Changes to a nanobody against a bacterial polyketide cyclase/dehydrase/lipid transport protein

Target sequence: MECYNSAVIKASAEKVFDTLKNFHDMSWSKNVVNQLDPVGDRKSDEVGAKRVLNGAFSETLKAMNPQEKSFSYSIDDGPGPLSKDNVDGYIGNVKVLPITEDNTSLVVWTCKWQRDKEGGVADFCNPIYHALLQDLKAHFST

Starting nanobody, numbered sequentially along the chain: DVQLQASGGGSVQAGGSLRLSCVASQNNVTFFWVGWYRQVPGSQRERVALILNKRILYAGSVEGRFTISRDNAKNSIYLQMNNLKPEDSAVYYCRADDKRMYWGQGTQVTVSS

A model of the two together, with the target as the first chain:
Amino acid sequence: MECYNSAVIKASAEKVFDTLKNFHDMSWSKNVVNQLDPVGDRKSDEVGAKRVLNGAFSETLKAMNPQEKSFSYSIDDGPGPLSKDNVDGYIGNVKVLPITEDNTSLVVWTCKWQRDKEGGVADFCNPIYHALLQDLKAHFST
Amino acid sequence: DVQLQASGGGSVQAGGSLRLSCVASQNNVTFFWVGWYRQVPGSQRERVALILNKRILYAGSVEGRFTISRDNAKNSIYLQMNNLKPEDSAVYYCRADDKRMYWGQGTQVTVSS
């Protein structure tokens, strides 16, 4: 079970990844994320760093690969279909691919999960990732 | 525990308008996710409009004709449906999520040619 969302961002892959890799700073997405609380003692780019988004999405950084411009995170508990009682093994992955022709970026945001007891994880997550990518586009359009 | 009550369905001729309402029974909780879905018998429920925090999203088939809104003081979610077409006929369901998922009971919309 999986979802795939992507967008072209009018900025270099380095700038885009530098923005996205900051696990404790989602100020680029003010229309989707209105609160971010770092949890624990890990730094923003350290595996094991934790955050709570909008008081409801509990997430842990699982992998950081600067050479590939990618990182992965788990959703340990969340609202609605992302409740730990409904979904298992939810992993999100962000990868930034350079588009060398015009020095822009393709951002690929994927997610996978093992179990969706009540259904509805994809229907819930796809609009959220779409909205996050819209905020990212707007952030780099100013 | 929150209950959602959907209302405002009915029959209209093509080109007409309807306004659907969805009232939460009691609420001191801010919903992150509020939306309207519709279902035709034999099909899966489809999302037609969504407020996701500060973002509003519409299905392509209703964009420009439908407007979702909310009034937190009245614990209410609305769907203004303009320029209705026969293919908009369905049972419409409201949804709101916080820690849990809440669904309203359906309200029938029937659009005649």

All structures and binding changes here were computed, not measured.

Step 1. K99L replaced a CDR3 lysine that formed a salt bridge with target D77 and a backbone hydrogen bond with G80. The variant was predicted to bind far more weakly than the starting design, our first baseline. No reliable pose emerged. Leucine may suit this polar spot poorly, though it could in principle have kept the backbone bond.

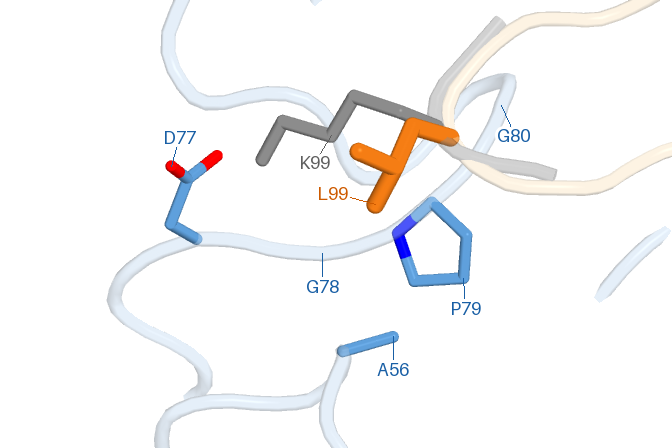
K99L near target D77 and G80, with the old side chain gray, the new one orange and target residues blue. Here and below, any dashes link polar atoms that lie close in one sampled model; the discussion ignores those that don't recur across predictions.

Step 2. R55Y changed a CDR2 arginine that lay against target N31, A131 and Q134 and paired with D135. The modelled complex seemed about as tightly bound as before, so the baseline stayed. Tyrosine kept only the A131 contact, and binder N53 lost its bond to the target's N31 backbone. The contacts did not explain why this cost so little.

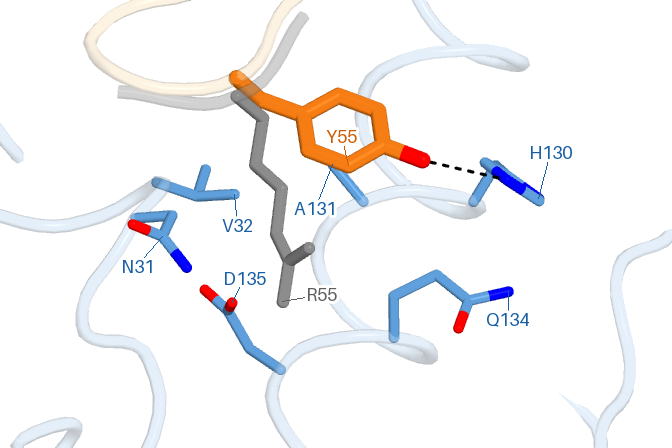
R55Y beside target N31, A131, Q134 and D135.

Step 3. L50G removed the CDR2 side chain resting on target P127. Predicted binding was badly compromised, and the model could not place the binder with confidence. Glycine probably left the proline ring uncovered and may also have loosened the binder's strand.

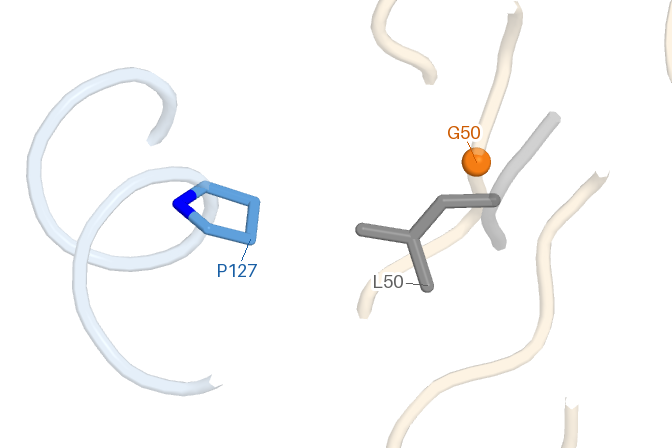
L50G opposite target P127.

Step 4. F32Y+M101Q altered a CDR1 ring touching target N54, F57 and I128, and a CDR3 methionine lying on G80 and P81. The variant showed much poorer predicted binding, with no dependable pose. Both changes added polarity to packing side chains, but this step could not separate their effects.

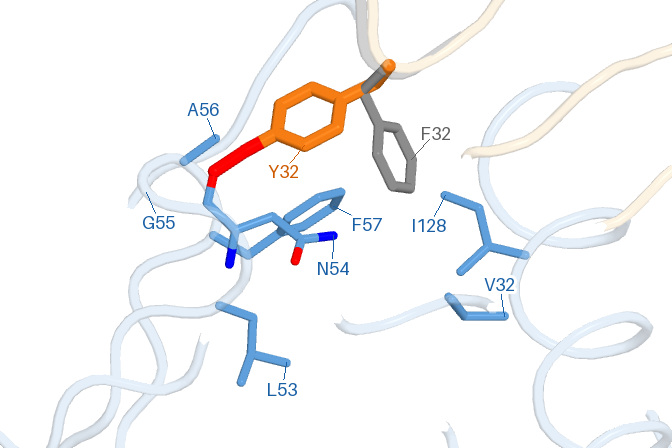
F32Y among target N54, F57 and I128.

Step 5. L50D+R95Y replaced the leucine on target P127 and the CDR3 arginine paired with target D123. The pair was predicted to make the binder stick far less tightly, and its placement was uncertain. Either a carboxylate against proline or the missing salt bridge could have been responsible.

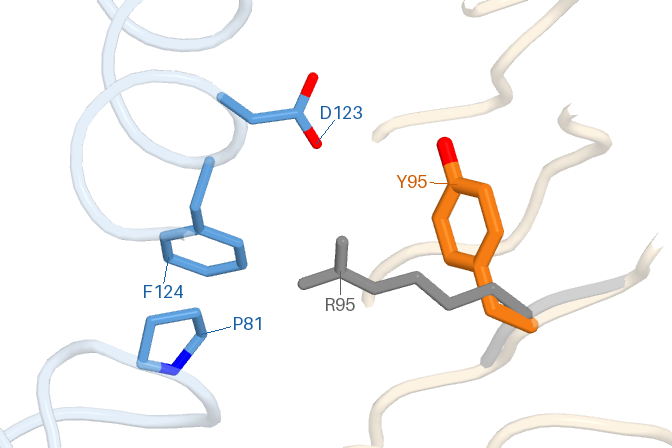
R95Y laid onto the earlier design's pose, near target P81, D123 and F124.

Step 6. R95W changed only that arginine, the partner of target D123. Much weaker binding than the baseline was expected, again without a trustworthy pose. Neither aromatic tried here could balance the aspartate's charge, which suggested that the site needed a cation, though bulk may also have mattered.

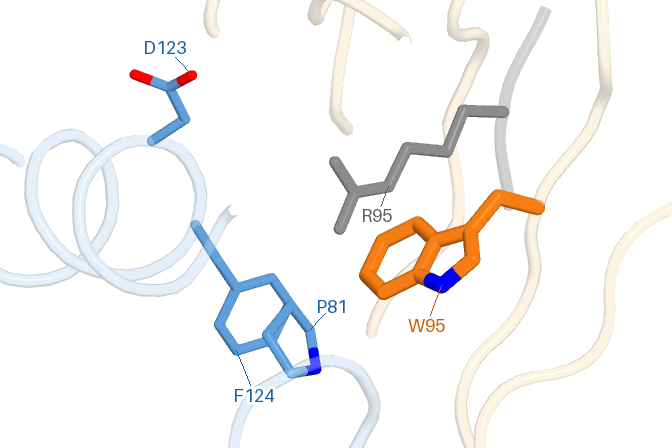
R95W near target P81, D123 and F124.

Step 7. M101R replaced the methionine on target G80 and P81. The modelled complex seemed more tightly bound, and this became the baseline. Arginine kept that packing while its tip formed a salt bridge with target E118 and a hydrogen bond to the G119 backbone. These gains apparently outweighed the loss of binder K99's bridge to D77, so that bridge alone hardly explained step 1.

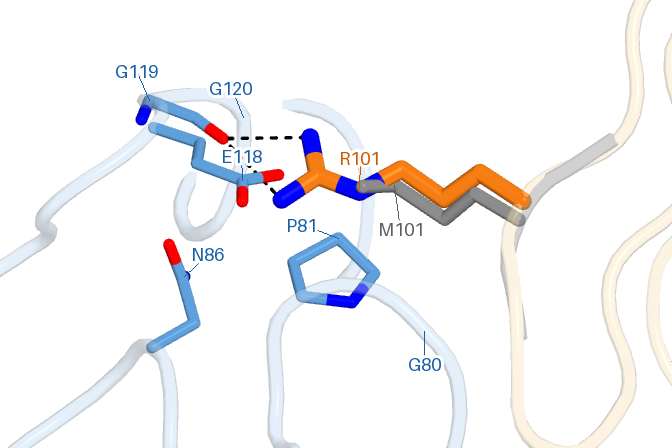
M101R beside target G80, P81, E118 and G119.

Step 8. L57M changed a CDR2 leucine touching target P127 and H130. Predicted binding was essentially untouched, and the change was not kept. Methionine held only P127, while binder L52 gained contact with target V32 and binder W33 lost I128. A flexible hydrophobic side chain seemed an adequate substitute.

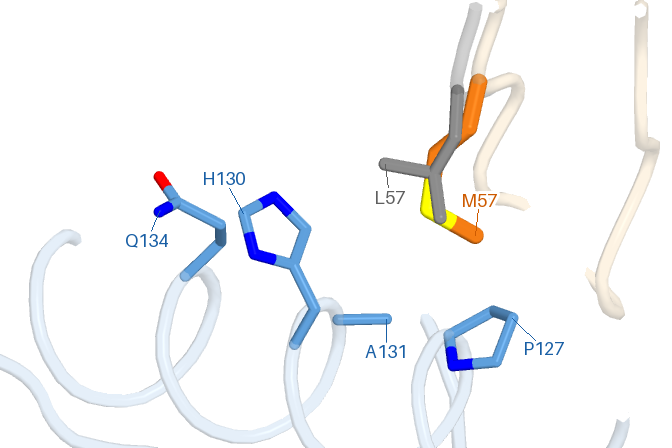
L57M against target P127 and H130.

Step 9. R101E reversed the charge of the residue lying on target G80 and P81 and bonded to E118 and G119. The variant showed far poorer computed binding. Glutamate only grazed P81, probably repelled by E118. The damage spread: binder F32 lost target I128, L52 lost P127, and R95 lost its bridge to D123.

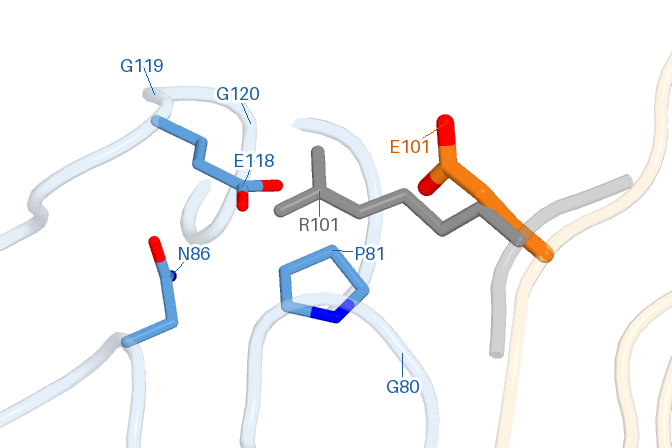
R101E near target P81, E118 and G119.

Step 10. F32L+L57F swapped the ring now touching target V32, F57 and I128 for leucine, and the leucine on P127 and H130 for a ring. The binder was predicted to stick much less tightly, and no convincing pose was found. Both sites stayed hydrophobic, so shape was the likely problem at one or both.

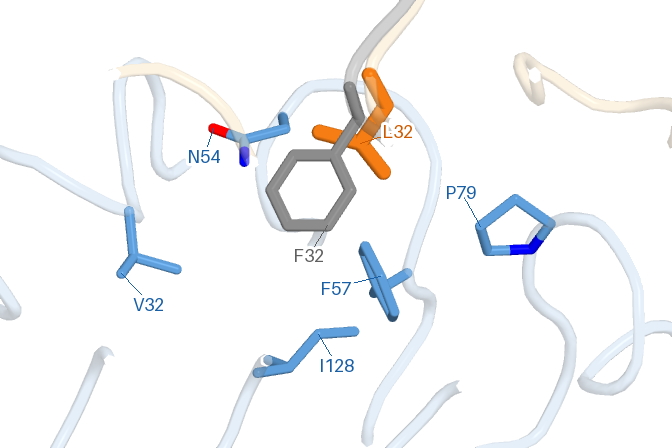
F32L among target V32, F57 and I128.

Step 11. N53G removed a CDR2 side chain from a residue that touched target V32 and hydrogen-bonded to the N31 and V32 backbone. Stronger binding was predicted, and the variant became the baseline. Glycine merely brushed N31, but binder L52 picked up target V32 and K99 regained its bridge to D77. Glycine may have relaxed the turn and let the binder seat better.

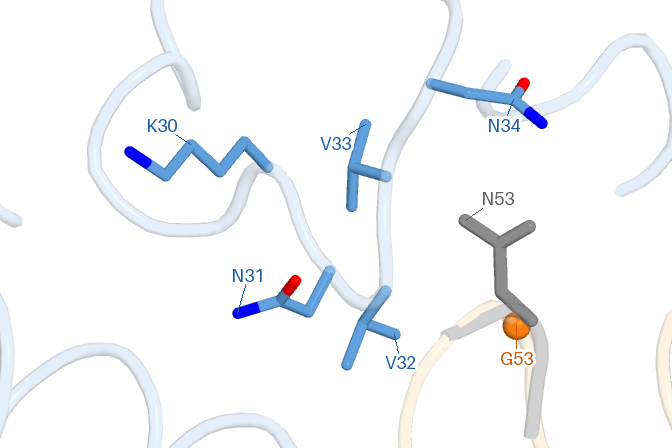
N53G beside target N31 and V32.

Step 12. R55K+L57I changed the arginine spanning target N31, A131, Q134 and D135, and the leucine then touching H130. The modelled complex seemed far more loosely bound. Lysine touched A131 and hydrogen-bonded to Q134 but made no bridge to D135, while isoleucine sat on P127 instead of H130. Lysine's shorter reach or isoleucine's branching could have been the cause.

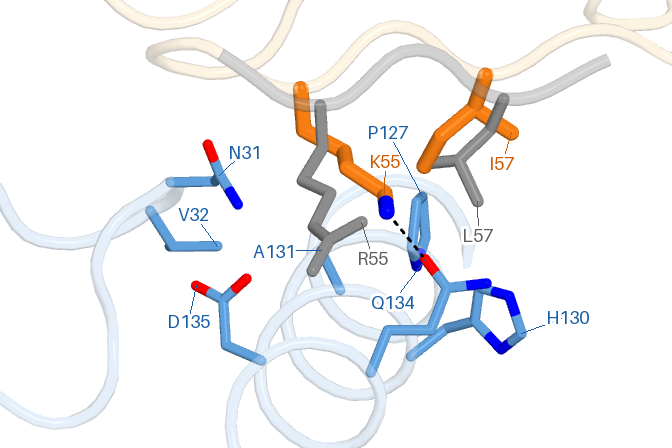
R55K+L57I along target P127, H130, A131, Q134 and D135.

Step 13. R55I+R101H replaced the arginine paired with target D135 and the one then touching P81 and bonded to the G119 backbone. Predicted binding was severely compromised, leaving no reliable pose. Both replacements were shorter and largely uncharged, a plausible handicap near acidic residues, but neither was tried alone.

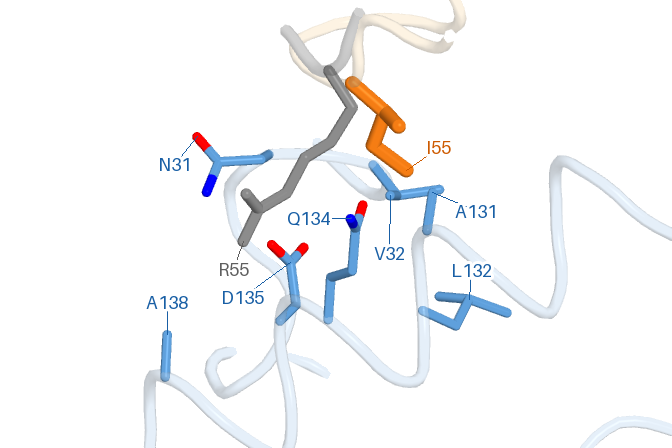
R55I laid onto the earlier design's pose, near target N31, A131, Q134 and D135.

Step 14. R100T changed a CDR3 arginine that scarcely reached target G80. The variant showed virtually unchanged predicted binding, and the baseline stood. Threonine was equally peripheral, suggesting that positive charge helped only where it had a partner.

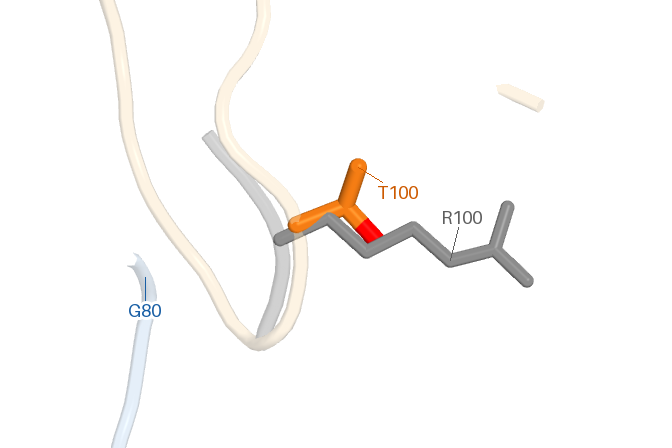
R100T near target G80.

Step 15. F32Y, now alone, added a hydroxyl to the ring on target V32, F57 and I128. It was predicted to make the binder stick far less tightly. Tyrosine left those residues for target N54, and binder L52 lost target V32. The hydrophobic patch probably could not accommodate the hydroxyl, which may also have contributed in step 4.

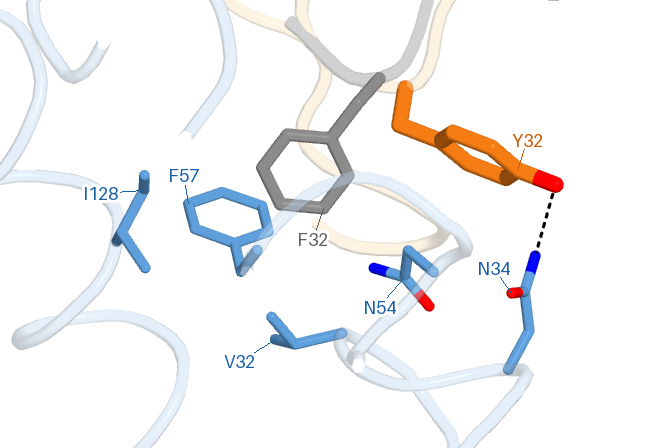
F32Y among target V32, N54, F57 and I128.

Step 16. R55Y was tried on the current baseline, where arginine still touched target N31, A131 and Q134 and paired with D135. This time weaker binding was predicted. Tyrosine touched all of these plus V32 and hydrogen-bonded to D135, but binder R47 lost target P127 and K99 lost D77. Given step 2, the cost of tyrosine seemed to depend on how the rest of the binder sat.

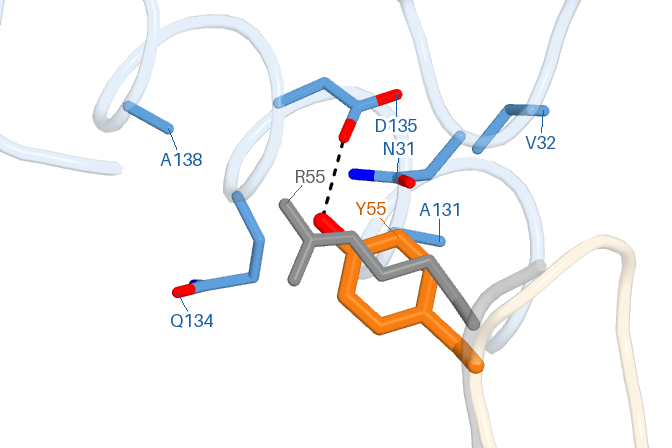
R55Y beside target N31, V32, A131, Q134 and D135.

Step 17. W33F+V34L changed a CDR1 tryptophan on target F124 and I128, and a neighbor with no consistent target contact. The modelled complex seemed more tightly bound, and both changes entered the baseline. Phenylalanine kept the same partners, leucine stayed off the target, and binder L52 lost target V32. The contacts did not explain the gain; a better-fitting ring or better packing within the binder was possible.

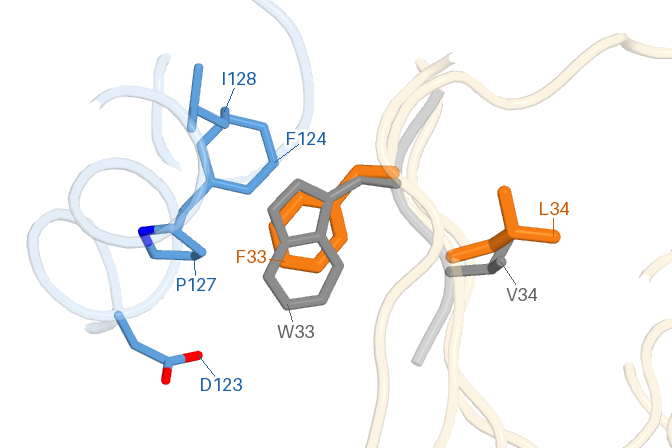
W33F+V34L near target F124, P127 and I128.

Step 18. F32Y was tried beside the new F33, with the original ring still on target V32, F57 and I128. Predicted binding was heavily compromised, and the baseline stayed. Tyrosine moved onto target N54, A56 and P79 and hydrogen-bonded to the N54 backbone, while binder F33 traded I128 for P127. The new bond apparently could not repay the lost hydrophobic packing.

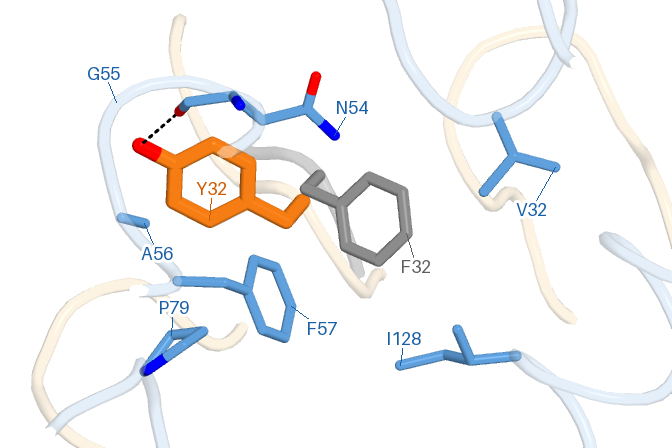
F32Y among target V32, N54, A56, F57, P79 and I128.

The best design came from step 17 and carried W33F+V34L+N53G+M101R. It had a confidently modelled interface and was predicted to bind far better than the start.

Final sequence: DVQLQASGGGSVQAGGSLRLSCVASQNNVTFFFLGWYRQVPGSQRERVALILGKRILYAGSVEGRFTISRDNAKNSIYLQMNNLKPEDSAVYYCRADDKRRYWGQGTQVTVSS

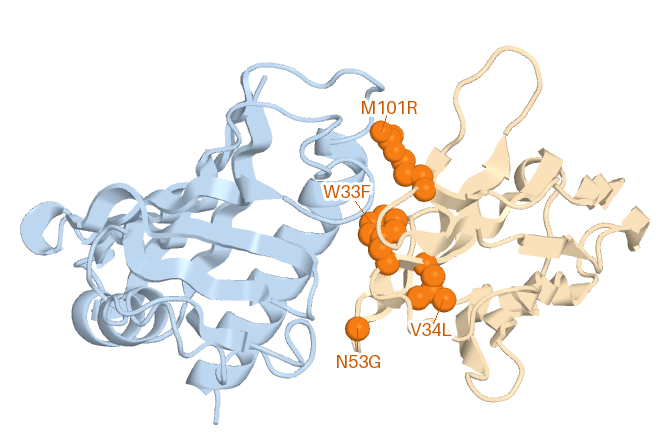
The final complex, with the target pale blue, the binder pale orange and the changed side chains as orange spheres.

Against this target, the predictions favored a hydrophobic center with well-placed arginines around it. Binder F32 covered target V32, F57 and I128, F33 covered F124 and I128, and leucines 50, 52 and 57 gathered around P127. Binder R95 paired with target D123, as did R47, supported by a hydrogen bond from Y37, although those last two positions were never varied. R101 reached target E118, and R55 met D135 but was replaceable in one background. Backbone bonds tied binder K54 to target N31, and D98 and K99 to G80. Glycine was preferred over asparagine at binder position 53, while 57 accepted methionine and 100 accepted threonine.

The predictions argued against tyrosine at binder position 32, glycine at 50, an aromatic at 95, leucine at 99 and an acid at 101. They favored preserving the central packing over adding hydrogen bonds that displaced it.